The target is Cflav_PD1545, a bacterial nucleoid-associated protein. The site spans helical stretches near both ends of its chain and the C-terminal loop.

Target sequence: MSSIGKLMKQAARMQQQMEEIQAQLAARTVEATSGGGAVKVVARCDGTLASIKVDPQALNPADAQLVEDMILTATNQALAQAKDISNKEMGKVTSGFNLPGLT

Starting antibody Fv: VH: QVHLVQSGAEVKKPGASVKVSCKASGYTFSFSVIHWVRQAPGQRLEWMGWIFLDYDLTRYSQKFQDRVTITRDTSASTAYMELSSLRSEDTAVYYCALWNYFTAEGGLAIWGQGTMVTVSS VL: DIVMTQSPDSLAVSLGERATINCKSSQNLFRSRNQRNYLAWYQQKPGQPPKLLFYWASTRASGVPDRFSGSGSGTDFTLTISSLQAEDVAVYYCHQLLRHPQTFGGGTKVEIK

Co-folded model of the target and the binder:
């Protein structure tokens, strides 16, 4: 079997393992807050958002920009945590496959 | 046949950030990996990190980990390298290089043309 | 980090003569699991990106002339140009891909004597 054929078979196995981990990550969540807990964002570790919750008292009718900033902050923090977890979990697959420059 | 085309030269001041793009054309399959490698004038090549184009999986050289962010836009077949808090010693040509199954090689056969980044006061 | 040390830093060789470039790694690059040395060689001319010459230490990349050869294993590797041509004037780099961070040698500049 050629070295190209061996690497393609390894890549197919790696693809399958990555897809399995991606499915597990879609069920895993992280959360972040902003504004002292006035905004809470829950992200899935596949990079999607599960929920955003805003304390009604943070809905000051005089300053929508403040609420928008709190949502943006908590969302970016939740997505950053999700990305870190995804990167660590997906990295377990690449370390097992002897690919040059990827271990 | 795959070609990597990088964004144009940049001149930056110390403390700024730079974002270099690397577009892959003629190849869009899974398990394409873009490596970022820089070369200061007259110096050796220095590996900075890599990203899978189809997965948001990255690895960084520890030297750059606090200042480099490598990202991708899979729909555009494009990788990006952003280096922040620039210093004069970051003056270099920044290359992207591609690895995938079709090359199946123990080295980096496909390189972008390089992007000169100059950091000066 | 795996340190890659090339020698000599600079080499002047007459046209048609042999050029020999050495690369030493601070750690063994041979992985018994797949029986491979995780070492590559590149040629770089001014203003150009590196061009891959050899991977797995001794496997010739596409389009590389027969006068080039790669050899060695473990920690000691050699790139040889059996009969130097004018177009071979370049800087040559070795590169380990076994362990992060990937590292390159300091380069060997080959010139015509």
């Amino acid at each position: 079997m050629s070295s190209i054929g061996k690497l393609m078979k390894q890549a197919a196995r790696m693809q399958q393992q990555m897809e399995e981990i991606q499915a597990q990550l879609a069920a895993r969540t992280v959360e972040a807050t902003s504004g002292g807990g006035a905004v809470k964002v829950v992200a899935r570790c596949d990079g999607t958002l599960a929920s955003i919750k805003v304390d009604p008292q943070a809905l000051n009718p005089a300053d929508a920009q403040l609420v928008e900033d709190m949502i943006l902050t908590a969302t970016n923090q939740a997505l950053a945590q999700a990305k870190d977890i995804s990167n660590k979990e997906m990295g377990k697959v690449t370390s097992g496959f002897n690919l040059p420059g990827l271990t | 046949q795959v070609h990597l085309v990088q964004s144009g030269a940049e001149v930056k001041k110390p403390g700024a950030s730079v974002k270099v793009s690397c577009k892959a054309s003629g190849y869009t399959f899974s398990f394409s990996v873009i490596h970022w490698v820089r070369q200061a004038p007259g110096q050796r090549l220095e590996w900075m990190g890599w990203i899978f184009l189809d997965y948001d999986l990255t690895r960084y050289s520890q030297k750059f980990q606090d200042r480099v962010t490598i990202t991708r836009d899979t729909s555009a077949s494009t990788a990006y390298m952003e280096l922040s808090s620039l210093r004069s010693e970051d003056t270099a040509v920044y290359y992207c290089a591609l690895w995938n199954y079709f090359t199946a090689e123990g080295g980096l056969a496909i390189w972008g043309q390089g992007t000169m980044v100059t950091v000066s006061s | 980090d795996i340190v890659m040390t090339q020698s000599p830093d600079s080499l002047a060789v007459s046209l048609g003569e042999r050029a020999t470039i050495n690369c030493k790694s601070s750690q063994n690059l041979f992985r018994s699991r797949n029986q491979r040395n995780y070492l590559a060689w590149y040629q770089q001319k001014p203003g150009q990106p590196p061009k891959l010459l050899f991977y797995w230490a001794s496997t010739r990349a596409s389009g590389v002339p027969d006068r080039f050869s790669g050899s060695g294993s473990g920690t000691d590797f050699t790139l040889t140009i059996s009969s130097l041509q004018a177009e071979d004037v370049a800087v040559y780099y070795c590169h380990q891909l076994l362990r992060h961070p990937q590292t390159f040698g300091g380069g060997t500049k080959v010139e015509i004597k």

Residues are numbered sequentially along each chain. H: and L: mark the antibody's heavy and light chains, and unprefixed residues belong to the target. All structures and binding effects come from a computer model, not from measurement.

What does L:N34G do? L:N34, in CDR-L1, only grazes N98. Predicted affinity stays about level, so the parent sequence stands. Glycine makes no lasting contact, suggesting that the asparagine contributes little.

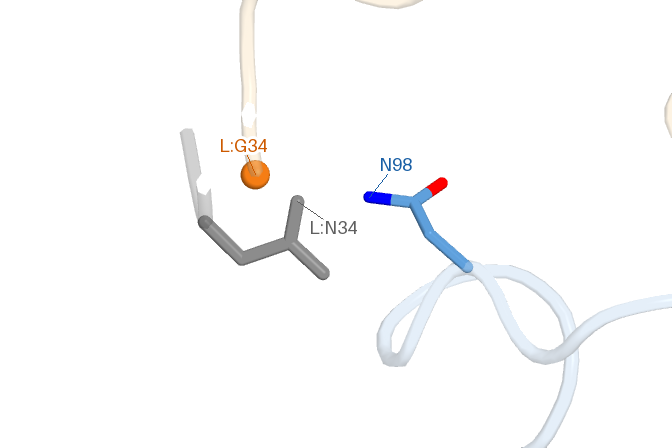
L:N34G near N98, with the old side chain gray, the new one orange and target residues blue. Dashes in these pictures mark polar contacts in a single prediction; the description keeps to bonds found in a majority of the models.

How does H:S30T fare? H:S30, in CDR-H1, brushes Q15. The substitution is predicted to stabilize the complex and enters the parent sequence. Threonine has no steady partner, but neighboring H:F31 now reaches A11. The benefit may be indirect, with the branched side chain adjusting the loop.

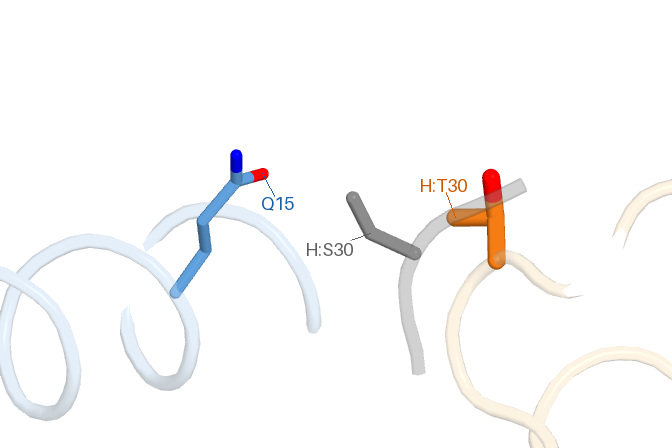
H:S30T near Q15.

What about L:Y38T together with L:L98F? L:Y38, in CDR-L1, hydrogen-bonds to the N98 backbone and rests against P100, while L:L98, in CDR-L3, bonds to T103 through its own backbone. The calculation is indifferent, and neither is kept. Threonine still meets P100 but loses the hydrogen bond. The T103 bond survives, plausibly because it needs no particular side chain.

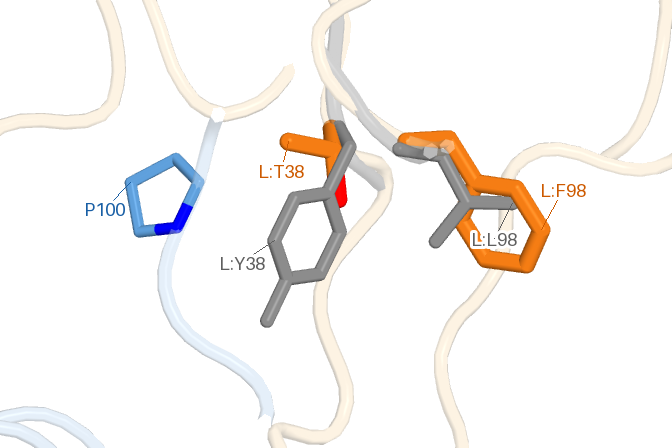
L:Y38T and L:L98F with P100, the old binder overlaid on the new pose.

What happens with H:L57G? H:L57, in CDR-H2, lies against N87, M90, G91 and T94 on the C-terminal helix. Predicted affinity falls sharply, and the leucine stays. The model cannot place this mutant reliably. Glycine probably leaves the helix uncovered and loosens the loop.

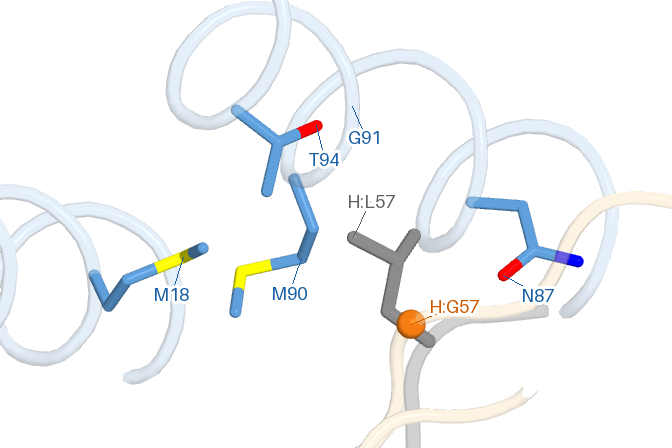
H:L57G overlaid on the earlier pose, with N87, M90, G91 and T94.

And H:L57Q, which puts an amide on that same helical patch? This mutant is expected to be a weaker binder and is dropped. Of leucine's partners, glutamine retains only M90, and H:R59 loses its bond to the N87 backbone. A flexible polar chain seems to fit the surface poorly.

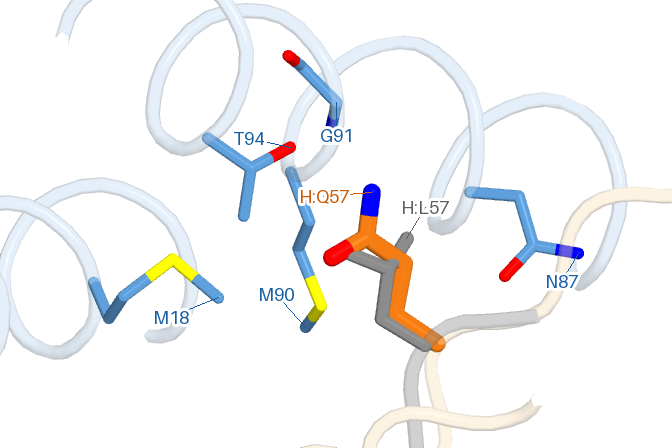
H:L57Q with N87, M90, G91 and T94.

How does CDR-H3 respond to H:Y101W? H:Y101 touches L7, Q10, A11, M14 and L99, hydrogen-bonding to Q10 and the L7 backbone. The calculation finds little difference, so tyrosine remains. Tryptophan covers the same residues without those bonds, suggesting that ring surface matters more than the hydroxyl.

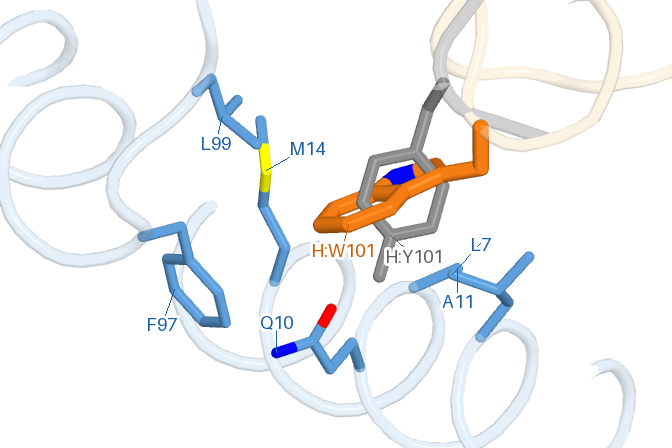
H:Y101W with L7, Q10, A11, M14 and L99.

What is the effect of H:F31L? H:F31, in CDR-H1, sits against A11, M14 and Q15. Predicted affinity hardly moves, and the parent sequence is retained. Leucine reaches the same residues, so a nonpolar side chain apparently serves without being aromatic.

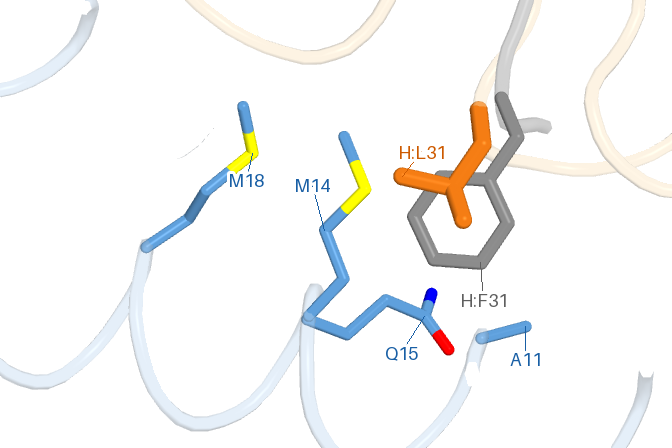
H:F31L with A11, M14 and Q15.

What comes of H:Y101N, which replaces the ring spanning L7, Q10, A11, M14 and L99? It is predicted to destabilize the complex and is set aside. Asparagine only skims L7, A11 and M14. Given the tryptophan result, this largely greasy patch probably needs a broad side chain.

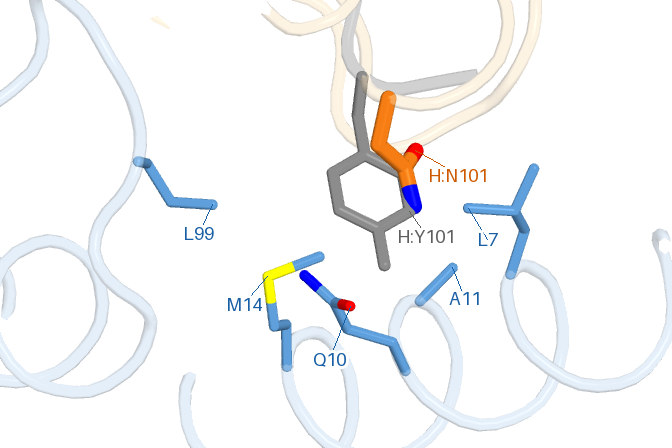
H:Y101N with L7, A11, M14 and L99.

Where does H:R59I lead? H:R59, in CDR-H2, hydrogen-bonds to the N87 backbone. The calculation strongly disfavors the mutant, so arginine stays. No dependable pose emerges. Isoleucine's side chain cannot donate a hydrogen bond, though other mutants lose the N87 bond without a predicted penalty, so arginine's reach or charge may also matter.

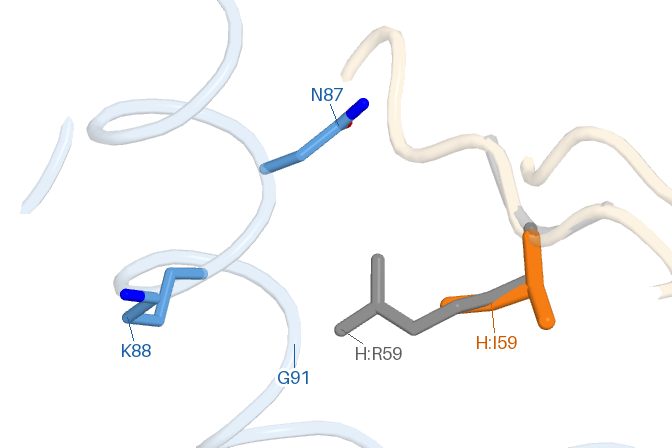
H:R59I overlaid on the earlier pose, with N87, K88 and G91.

How does H:L57M compare with the leucine lying across N87, M90, G91 and T94? Predicted affinity falls, and methionine is not adopted. Like glutamine, it holds only M90, and adjacent H:T58 loses its bonds to N87. Hydrophobicity alone appears insufficient, which points to shape.

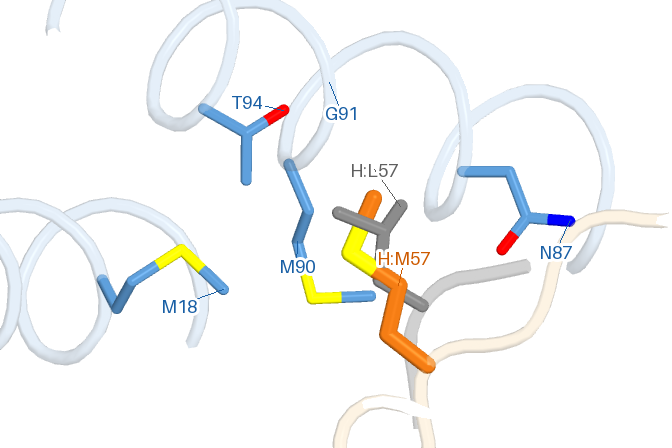
H:L57M with N87, M90, G91 and T94.

What if H:L57H is paired with L:R33S? The leucine covers N87, M90, G91 and T94, and L:R33, in CDR-L1, leans on N98. The mutant is expected to be a stronger binder, and both substitutions join the parent sequence. Histidine contacts M18, N87, M90 and T94 and hydrogen-bonds to N87 and T94, while serine bonds to N98. A compact ring with polar nitrogens may suit this mixed surface, but neither substitution is tested alone, so the credit cannot be divided.

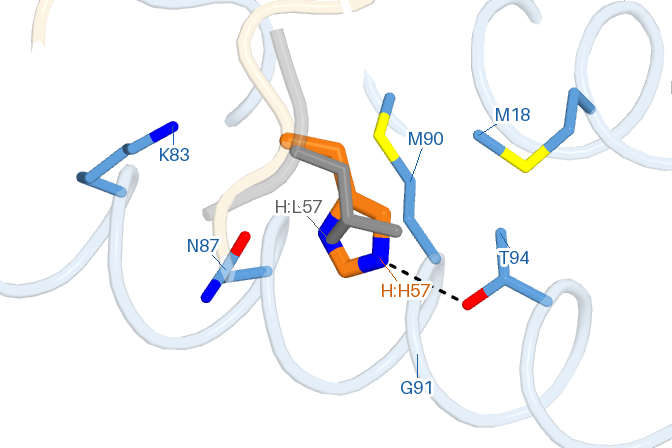
H:L57H with M18, N87, M90 and T94.

What follows from H:Y55E with H:H57I? H:Y55, in CDR-H2, touches M18, E19, Q22 and M90 and hydrogen-bonds to E19, while H:H57 bonds to N87 and T94. The pair is predicted to destabilize the complex greatly and is discarded. The model finds no trustworthy arrangement. Glutamate may repel E19, and isoleucine cannot make histidine's bonds, so either or both could be responsible.

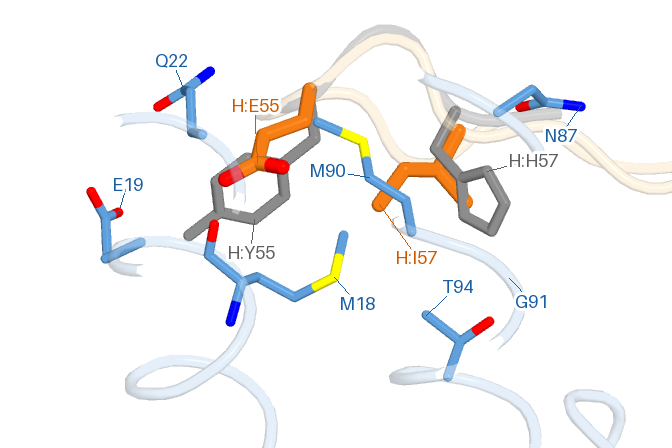
H:Y55E and H:H57I overlaid on the earlier pose, with M18, E19, N87, M90 and T94.

What does L:R99T change? L:R99, in CDR-L3, has only a glancing contact with T103. Predicted affinity is essentially unchanged, and the parent sequence carries on. Threonine's contact is just as faint, suggesting that the positive charge is dispensable.

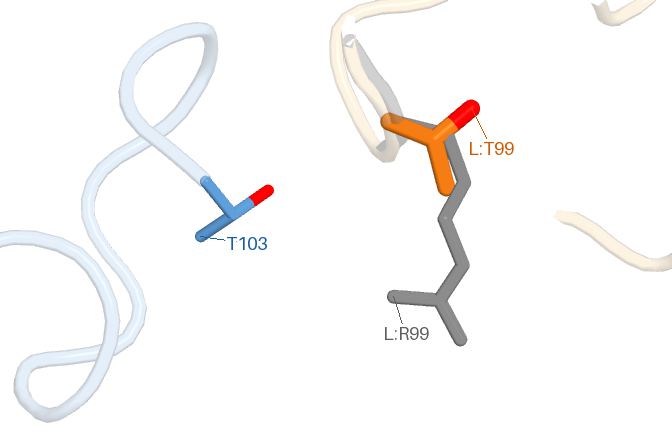
L:R99T with T103, the old binder overlaid on the new pose.

How does the model treat H:F31Y? In the current parent sequence, H:F31 rests against Q15. Predicted affinity drops steeply, and phenylalanine is kept. The pose is too uncertain for its contacts to be read. Since leucine is tolerated in an earlier parent, the hydroxyl may be too long or too polar for this spot.

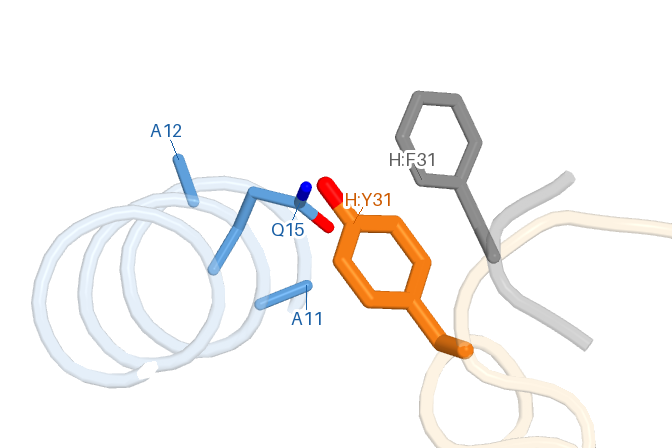
H:F31Y with A11, A12 and Q15.

What about H:Y55F? The tyrosine lies against M18, E19, Q22 and M90 and hydrogen-bonds to E19. The calculation favors this mutant, which becomes the parent sequence. Phenylalanine gives up the bond but keeps those neighbors and adds Q15, while H:F52 gains M18. Without its hydroxyl, the ring may settle more snugly among the methionines.

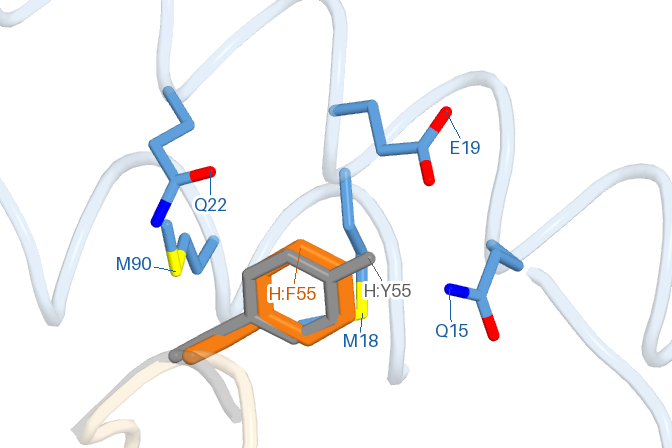
H:Y55F with Q15, M18, E19, Q22 and M90.

What results from H:G107A with L:R99S? H:G107, in CDR-H3, has no stable target contact, and L:R99 just brushes T103. The mutant is expected to be a much weaker binder, and neither substitution is retained. Neither new residue holds the target, while H:F52 loses M14 and M18 and H:F55 loses E19. Direct contacts do not explain the result. Alanine might distort CDR-H3, but its effect is not isolated.

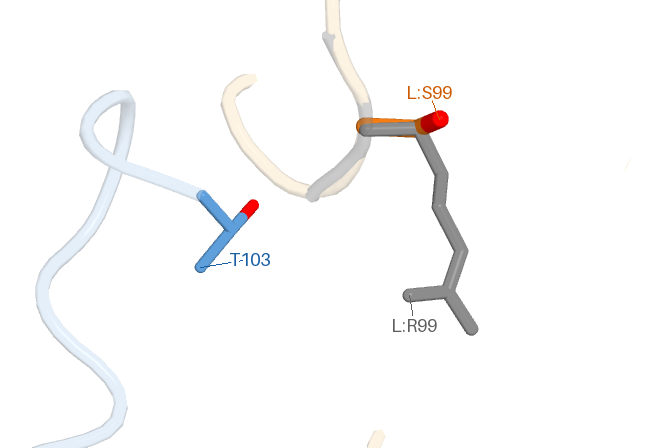
L:R99S with T103, the old binder overlaid on the new pose.

The best design carries H:S30T, H:Y55F, H:L57H and L:R33S. It is predicted to bind far better than the starting antibody, with moderate confidence in the modelled interface.

Final sequence: VH: QVHLVQSGAEVKKPGASVKVSCKASGYTFTFSVIHWVRQAPGQRLEWMGWIFLDFDHTRYSQKFQDRVTITRDTSASTAYMELSSLRSEDTAVYYCALWNYFTAEGGLAIWGQGTMVTVSS VL: DIVMTQSPDSLAVSLGERATINCKSSQNLFRSSNQRNYLAWYQQKPGQPPKLLFYWASTRASGVPDRFSGSGSGTDFTLTISSLQAEDVAVYYCHQLLRHPQTFGGGTKVEIK

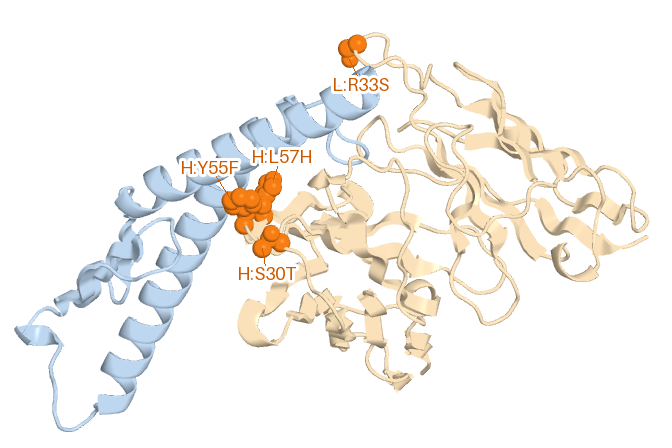
The final complex, with the target pale blue, the binder pale orange and side chains that differ from the start as orange spheres.

For this target, the predictions favor nonpolar cover on the helices, edged with hydrogen bonds. That means phenylalanine at H:55 against M18 and M90, a large aromatic at H:101 near M14, phenylalanine or leucine at H:31 near Q15, and threonine beside it at H:30. They favor arginine at H:59, which bonds to the L102 and T103 backbone in the final model, and histidine at H:57 facing N87 and T94, in combination with serine at L:33 facing N98. Untested but also in the modelled interface are H:D56, salt-bridged to K83, and H:W50, H:W99, L:W56 and L:L97 around P100 to L102.

The predictions argue against glycine or long, flexible side chains at H:57, tyrosine at H:31, asparagine at H:101 and isoleucine at H:59, and against the pairs H:Y55E with H:H57I and H:G107A with L:R99S.